# Shaping a minibinder against allophanate hydrolase 2 subunit 1

The target was allophanate hydrolase 2 subunit 1 from Bacillales, or possibly one domain of that protein.

Target sequence: MHPFDPLSDIALHVVERLKAYMRVIERFLDDHVEEQLVEIPVHYGGKDGPDLIPLAEEKGLTPDEVIELHSSTVYTVAMIGFMPGFPYLEGLPDILASTRLPVPRLKVPAGSVGIGGSQTGLYPFESPGGWRIIGRTDAVLFDVRRNPPARFKMGDRVRFIPVKK

The site spanned a helical stretch near the target's N terminus and an adjoining surface of strands and loops, mixing hydrophobic and charged residues. The binder was a three-helix protein of 85 residues.

Starting binder: MMTEEEYNRLEYQVLRGYLRLLIRVYESGKLSLEKKEQRYIDAKEQIEDMLATASDYYSEDFKRRLRYILSQIDILLEDVRRKMQ

Predicted complex (target, then binder):
């Protein structure tokens, strides 16, 4: 028999409310689409990945080792951000986890591949951002003419494929 | 351009994603308390970034729901931090 803990009881009630709320939200979503593996070609480093070398130095790795760790992992889309189609990817190797930039960039180019905290992801559009940028893709991540317009959905798996310029 | 219906679906997808994340983190038997704390912090920062950087694109209802989720994250953070003491 577990003694009552009022603080843990509050957190449990939060989770019960979130489950109920999720069921309401799900009634407005009709997405029975199967999970897919999405392969994204990435130009790592250089002007396309200005933070690759600094991040590698901070971690005691070579840039090639960062690329290998990042690209050899199969990620899961844990969430889609409201910058339309921004995938927050779960599965980043712990060694690559990195704090955000102390001063965010004013313009992160569309297609930029980044690391922020314990996650990796891709910018579908140019925007301000504080993630560490290690590469860029020319793949189309959002296209209003498509149905659905976003490249990614929750539950998809993602692998990054290093490519040369 | 996205239709209003497509836009609303995206808003609901984002909300569902955060709800799923918070529930999975809370219920995880594999994550340490420190990793649970970090996952809650990451979610909080993402939502704060959305509200700060692109809030003109969001409906007022969506922003209200995001702020509600932020308040729940704060409770979950407090719970995990007390357990770490």
């Amino acid at each position: 028999m577990h003694p009552f803990d009022p603080l843990s009881d509050i957190a449990l009630h939060v989770v019960e409310r979130l489950k109920a709320y999720m069921r309401v939200i799900e009634r407005f979503l009709d997405d029975h689409v199967e999970e897919q593996l999405v392969e994204i070609p990435v130009h790592y480093g250089g002007k396309d990945g200005p933070d690759l070398i600094p991040l590698a130095e901070e971690k005691g790795l070579t840039p090639d080792e960062v690329i290998e760790l990042h690209s050899s992992t199969v990620y899961t889309v844990a969430m889609i951000g409201f910058m339309p189609g921004f995938p927050y990817l779960e599965g980043l190797p712990d060694i690559l986890a990195s704090t955000r930039l102390p001063v965010p960039r004013l313009k992160v180019p569309a297609g930029s591949v980044g690391i922020g905290g314990s996650q990796t992801g891709l910018y579908p559009f140019e925007s301000p951002g504080g993630w560490r940028i290690i590469g860029r893709t020319d793949a189309v991540l959002f296209d209003v003419r498509r149905n659905p317009p976003a490249r990614f959905k929750m539950g998809d798996r993602v692998r990054f494929i290093p490519v040369k310029k | 351009m996205m239709t209003e219906e497509e836009y609303n679906r995206l808003e609901y997808q984002v909300l569902r994603g955060y709800l799923r994340l918070l529930i999975r983190v809370y219920e995880s038997g594999k994550l340490s308390l420190e990793k649970k704390e970090q996952r809650y912090i990451d979610a909080k920062e993402q939502i704060e970034d959305m509200l700060a950087t692109a809030s003109d694109y969001y409906s007022e209802d969506f922003k209200r729901r995001l702020r509600y989720i932020l308040s729940q994250i704060d409770i979950l953070l407090e719970d995990v931090r007390r357990k770490m003491q």

All structures and outcomes here were computed by a structure prediction model, and none has been tested experimentally. Each mutant was built from the best design so far and compared with it.

## Y7I + E11L + I23W + M50W

These substitutions changed three positions in binder helix 1 and one in helix 2. The starting design had no reliable placement on the target, so the old residues had no assignable partners. Predicted affinity decreased. The mutant also lacked a reliable placement, leaving no structural explanation, and it was dropped.

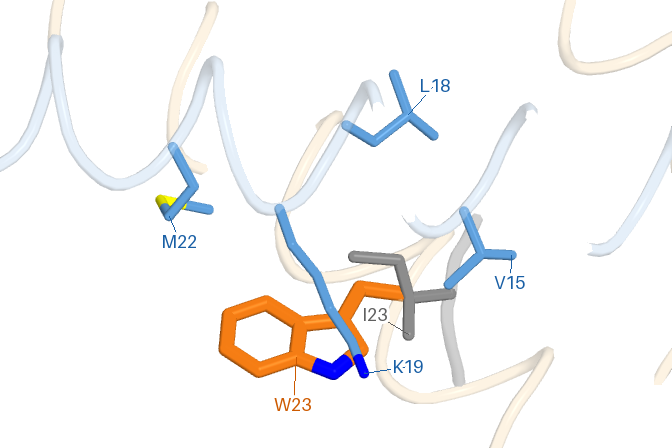
I23W near target Val15, Leu18, Lys19 and Met22, with the old side chain gray, the new one orange and target residues blue. In every panel, a dashed line is a polar contact in that particular model; some don't hold up in repeat predictions, and the text doesn't count them.

## I23F

Binder Ile23 in helix 1, still without known partners, became phenylalanine. Predicted affinity was essentially unchanged. An aromatic ring here did not settle the binder's position, and the starting design was retained.

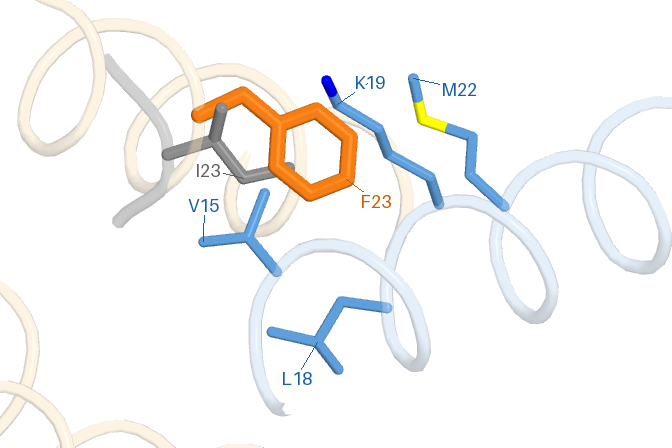
I23F near target Val15, Leu18, Lys19 and Met22.

## M50I

Binder Met50 in helix 2, whose contacts were likewise unknown, became isoleucine. This mutant was predicted to bind much more tightly and became the best design so far. The binder now had a credible position, with Ile50 against target Gly81 and Phe82. Glycine leaves the backbone exposed, and a compact, branched side chain may fit against it better than long, flexible methionine.

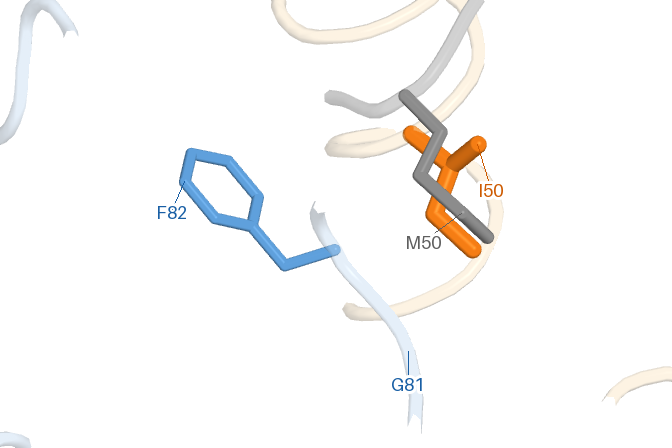
M50I beside target Gly81 and Phe82.

## Q13Y + R16K + L21P + I23L

In binder helix 1, Gln13 touched target Leu29, while Arg16 lay against target Met22, Glu26 and Leu29 and formed a salt bridge with Asp31. Binder Leu21 contacted target Met79, and binder Ile23 rested on target Val15, Leu18, Lys19 and Met22.

Predicted affinity decreased sharply, and the mutant was discarded. The binder no longer had a dependable placement. Proline, which cannot donate a helical backbone hydrogen bond, was the obvious suspect, although it was not tested alone.

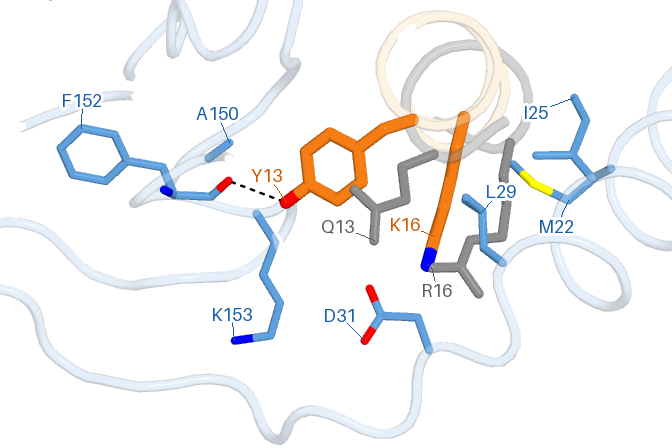
R16K and Q13Y with target residues including Met22, Ile25, Leu29 and Asp31.

## D79S

Binder Asp79 in helix 3 hydrogen-bonded to target Ser8 and touched Ala11. With serine there, the binder was predicted to bind more tightly, so D79S was kept. Ser79 contacted target Leu7 instead. Removing a charge beside this largely hydrophobic patch probably outweighed the lost hydrogen bond, since stripping water from a carboxylate is costly.

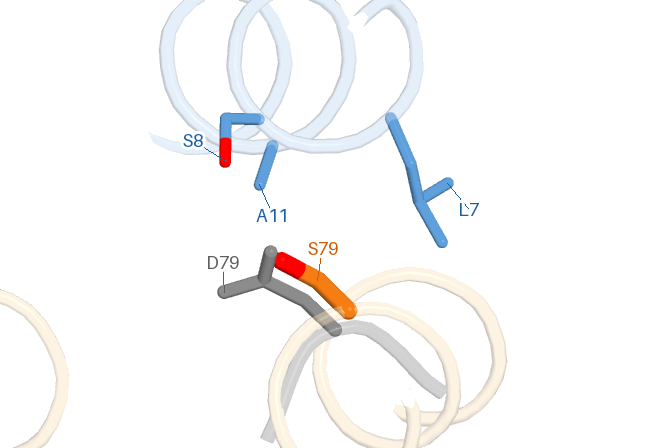
D79S beside target Leu7, Ser8 and Ala11.

## Y12L

Binder Tyr12 in helix 1 lay against target Ile25, Phe28 and Leu29. The leucine mutant was predicted to bind far more weakly and was rejected.

Leu12 kept the same partners, so local contacts did not explain the drop. Elsewhere, binder Thr53 lost target Pro128 and binder Arg65 lost a hydrogen bond to target Tyr21, while new polar contacts formed with target Asp31 and Glu90. The binder may have shifted as a whole.

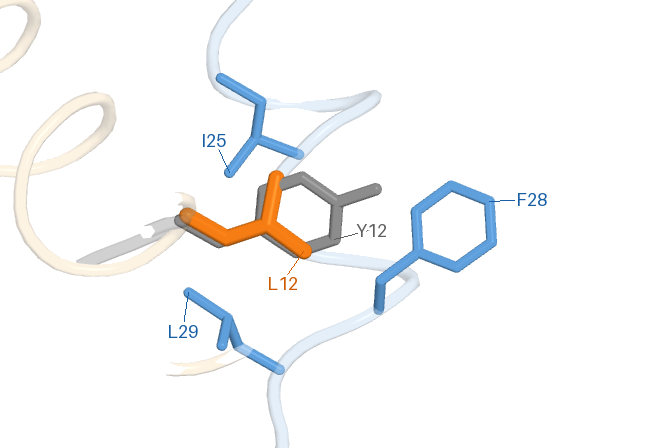
Y12L beside target Ile25, Phe28 and Leu29.

## I23V + Y26F + Y57A + R82D

In binder helix 1, Ile23 covered target Val15, Leu18, Lys19 and Met22, and Tyr26 covered target Ala11, Leu12 and Val15. Binder Tyr57 in helix 2 contacted target Met83, Pro84 and Phe125 and hydrogen-bonded to the Glu126 backbone. Binder Arg82 in helix 3 touched target Leu7.

A large decrease in predicted affinity ruled this mutant out. Phe26 kept its partners, but Val23 lost target Leu18 and Met22, Ala57 only grazed target Pro84, and Asp82 sat near the like charge of target Asp5. Lost packing and repulsion could both have contributed.

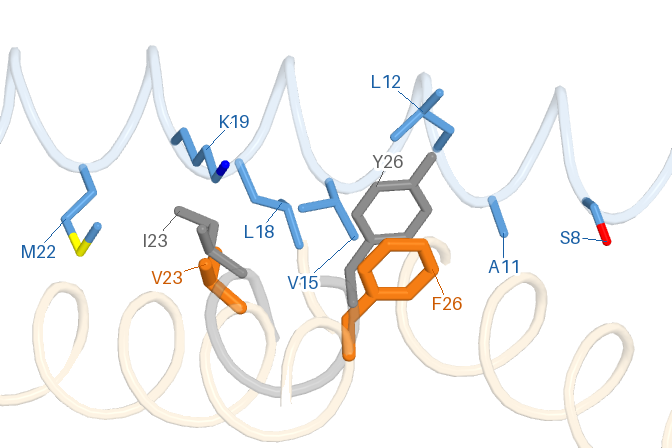
I23V and Y26F with target residues including Ala11, Leu12, Val15, Leu18, Lys19 and Met22.

## R39K + Q46N + I50V + T53L

All four positions lay in binder helix 2. Arg39 had no consistent partner, Gln46 touched target Tyr88, Ile50 contacted target Gly81 and Phe82, and Thr53 contacted target Phe82 and Pro128. Predicted affinity increased, and all four substitutions were carried forward.

Lys39 just reached target Glu90. Asn46 kept target Tyr88 and added hydrogen bonds to Arg100 and Gln119. Val50 retained only target Phe82, while Leu53 spread across target Phe82, Pro104, Pro128 and Gly129. Elsewhere, binder Lys35 gained a salt bridge with target Asp94 and binder Arg20 lost one with target Glu26. The added hydrogen bonds and broader hydrophobic cover plausibly helped, but no single substitution could be credited.

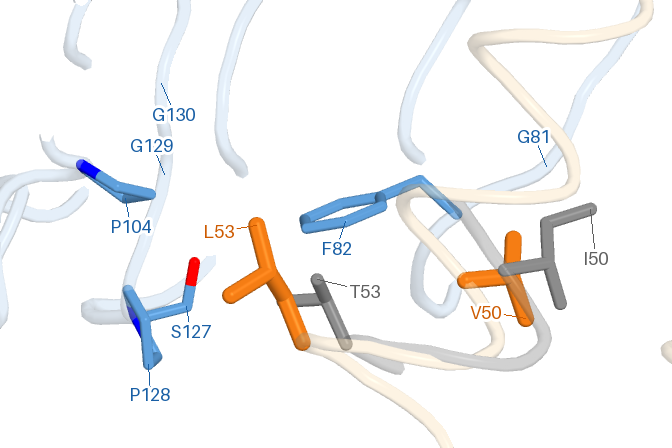
T53L and I50V with target residues including Gly81, Phe82, Pro104, Pro128 and Gly129.

## Y18I + A54V

Binder Tyr18 in helix 1 touched target Met79, and binder Ala54 in helix 2 touched target Phe82. The mutant was predicted to bind more weakly and was set aside. Both partners remained and Val54 added target Met83, but binder Tyr68 lost target Tyr21. Valine may have crowded the loop, or isoleucine may have replaced the ring poorly.

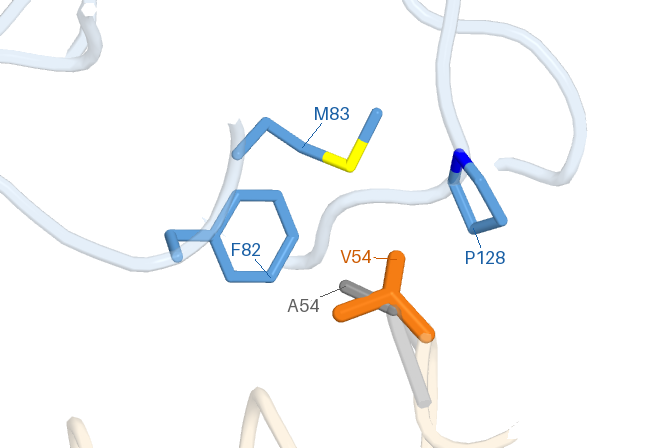
A54V beside target Phe82, Met83 and Pro128.

## E45P

Binder Glu45 in helix 2 lay against target Arg100 and formed a salt bridge with it. Proline decreased predicted affinity greatly and was not kept.

Pro45 still touched target Arg100 but could not pair with its charge. Binder Gln38, Asp42 and Leu53 lost contacts with target Ser118, Gln119 and Pro104, respectively, although other contacts appeared farther along the chain. This suggested a distorted helix as well as a missing salt bridge.

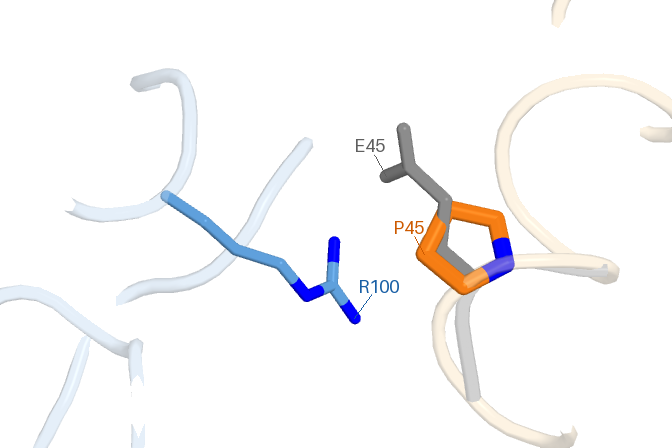
E45P beside target Arg100.

## Q38L

Binder Gln38 in helix 2 rested on target Ser118. Substituting leucine left predicted affinity about level, and glutamine stayed. Leu38 found no lasting partner, suggesting that the original contact contributed little.

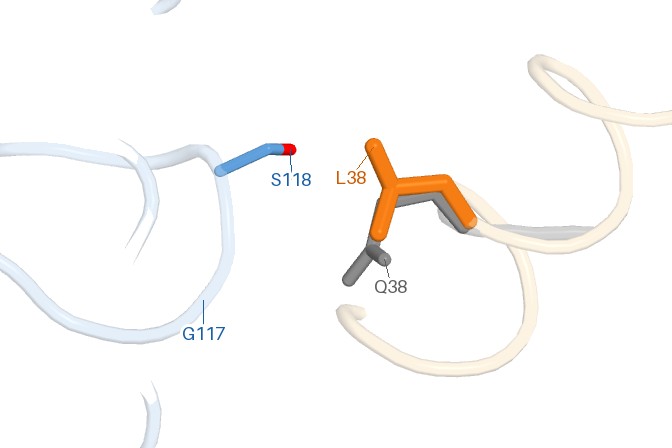
Q38L near target Gly117 and Ser118.

## L10F + V25T

In binder helix 1, Leu10 touched target Pro84, while Val25 had no regular contact with the target. This mutant was predicted to bind more tightly and became the best design so far.

Phe10 reached across target Ile80, Gly81, Met83 and Pro84, whereas Thr25 still had no steady partner. A broad ring covering the hydrophobic loop was the likelier cause, although the substitutions were not separated.

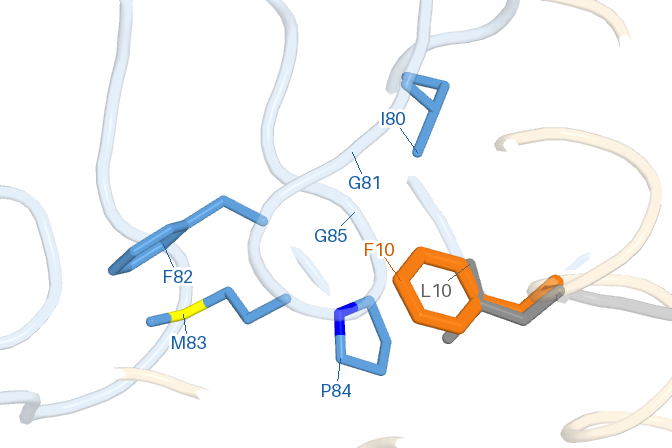
L10F beside the target segment from Ile80 to Gly85.

## Y12L in the updated binder

Binder Tyr12, still against target Ile25, Phe28 and Leu29, was again replaced by leucine. This time predicted affinity hardly moved, and tyrosine was retained.

Leu12 kept target Ile25 and Leu29 but lost Phe28, and binder Arg16 lost target Met154. The substitutions adopted since the earlier test may have anchored the binder enough to tolerate leucine. A substitution's effect can depend strongly on its background.

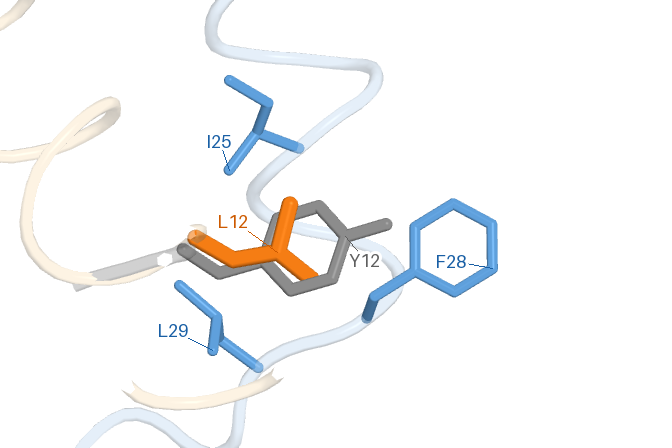
Y12L in the updated binder, beside target Ile25, Phe28 and Leu29.

## E27D + Q72S

Binder Glu27 in helix 1 formed a salt bridge with target Lys19. Binder Gln72 in helix 3 touched target Val14 and Leu18 and hydrogen-bonded to Arg17. The mutant was predicted to bind about as tightly and was not adopted.

Asp27 preserved the salt bridge. Ser72 kept only target Leu18, while binder Leu76 gained target Val15. The hydrogen bond to target Arg17 appeared dispensable in this combination.

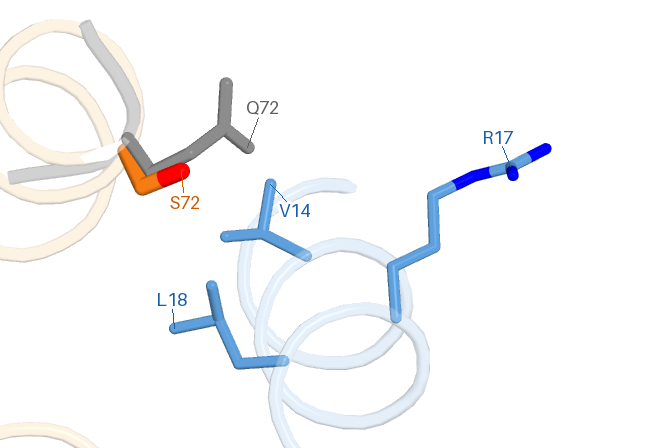
Q72S beside target Val14, Arg17 and Leu18.

## R20K

Binder Arg20 in helix 1 contacted target Met154. Lysine made no appreciable difference to predicted affinity, so arginine remained. Lys20 touched target Met22 and formed a salt bridge with Glu26, apparently trading one interaction for others of similar value.

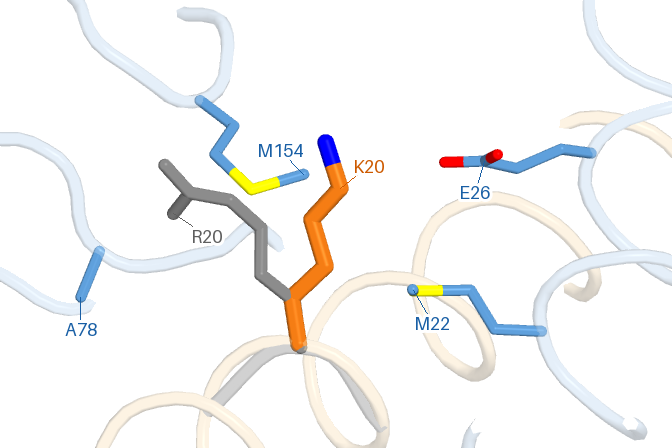
R20K with target Met22, Glu26, Ala78 and Met154.

## F10R + L22M + K39Y + D42L

In binder helix 1, Phe10 covered target Ile80, Gly81, Met83 and Pro84, and Leu22 touched target Leu18. In helix 2, Lys39 formed a salt bridge with target Glu90, while Asp42 contacted target Ser118 and Gln119, hydrogen-bonding to the serine's side chain and backbone. The mutant was predicted to bind much more weakly and was discarded.

Arg10 kept only Pro84 of its old target partners, reaching Phe142 and Pro149 instead. Binder Met22 retained target Leu18, but Tyr39 lost the salt bridge and Leu42 lost the hydrogen bonds. Placing charge on a hydrophobic patch and removing polar pairings were both plausible causes.

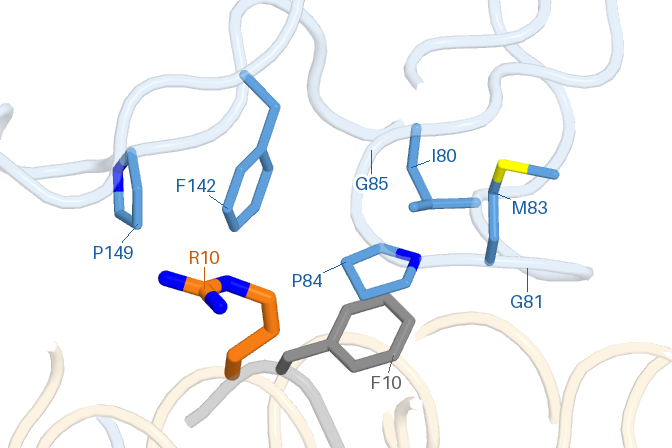
F10R with target residues including Ile80, Gly81, Met83, Pro84, Phe142 and Pro149.

## Q13R + L15Y

In binder helix 1, Gln13 brushed target Leu29 and Leu15 contacted target Ile25. Predicted affinity stayed much the same, and neither substitution was kept. Tyr15 retained target Ile25, while Arg13 lay against target Leu29 and formed a salt bridge with Asp31. Water may have competed with that bridge, limiting its value.

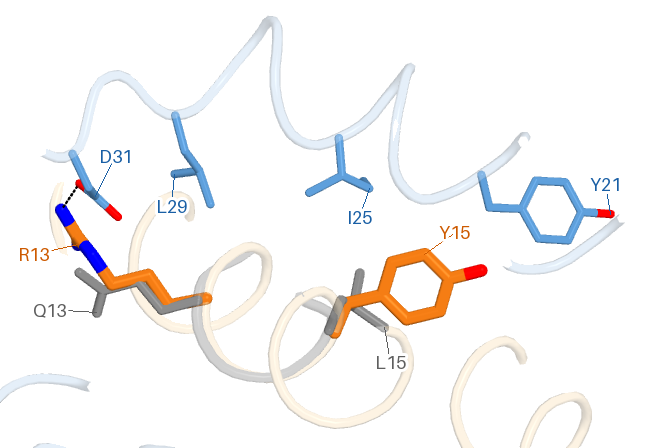
Q13R and L15Y with target Tyr21, Ile25, Leu29 and Asp31.

## R9W + R16V + Y58I + I75M

In binder helix 1, Arg9 grazed target Leu29 and Arg16 contacted target Glu26, Leu29 and Met154. Binder Tyr58, in a loop, lay against target Phe82 and hydrogen-bonded to its backbone. Binder Ile75 in helix 3 touched target Ile10 and Val14. Predicted affinity decreased, and the mutant was dropped.

Trp9 contacted target Phe28 and Leu29, Val16 contacted target Ile25 and Leu29, and Met75 kept the same partners. However, Ile58 had no stable contact, and binder Ala54 also lost target Phe82. A looser hold on that loop may have outweighed the new packing.

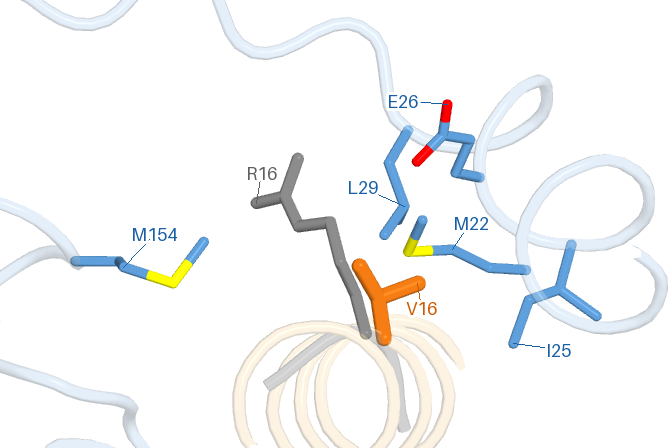
R16V with target Met22, Ile25, Glu26, Leu29 and Met154.

## The best design

The best design overall was the L10F + V25T mutant, which differed from the start by L10F + V25T + R39K + Q46N + I50V + T53L + D79S, with position 50 having first changed from methionine to isoleucine. It had a confidently modelled interface and was predicted to bind far more tightly than the starting design.

Final binder: MMTEEEYNRFEYQVLRGYLRLLIRTYESGKLSLEKKEQKYIDAKENIEDVLALASDYYSEDFKRRLRYILSQIDILLESVRRKMQ

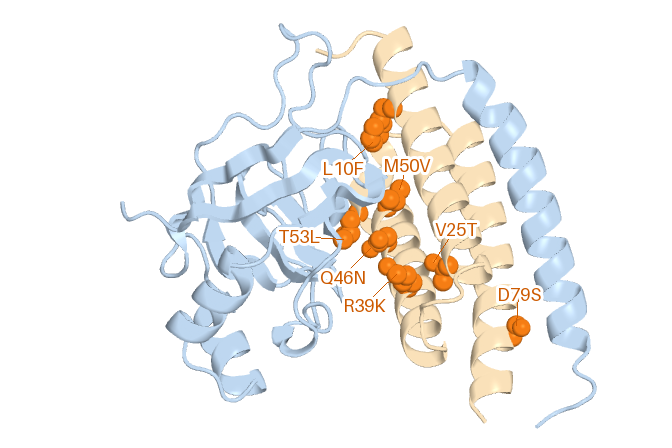
The final complex, with the target pale blue, the binder pale orange and side chains that differ from the start as orange spheres.

## What this target wants from a binder

The predictions favored hydrophobic cover around the target segment from Ile80 to Pro84. The binder supplied a compact branched residue at position 50, phenylalanine at 10, leucine at 53, alanine at 54 and tyrosines at 57 and 58. Of these positions, only 50 was tested alone.

Along the target's helical stretch, the models favored nonpolar packing from binder Leu19, Ile23, Tyr26, Ile75 and Leu76, with small, neutral Ser79 beside target Leu7. On the polar side, they retained binder Asp42 against target Ser118, binder Glu45, Asn46 and Asp49 around target Arg100, and binder Lys35 and Lys39 opposite target Asp94 and Glu90.

The predictions argued against proline within the binder's helices. Less certainly, because these changes came in groups, they disfavored shrinking binder Ile23, Tyr57 or Tyr58, putting charge at position 10, removing the polar pairings at 39 and 42, or placing an acid near target Asp5. Extra salt bridges from binder positions 13 and 20 brought no predicted gain.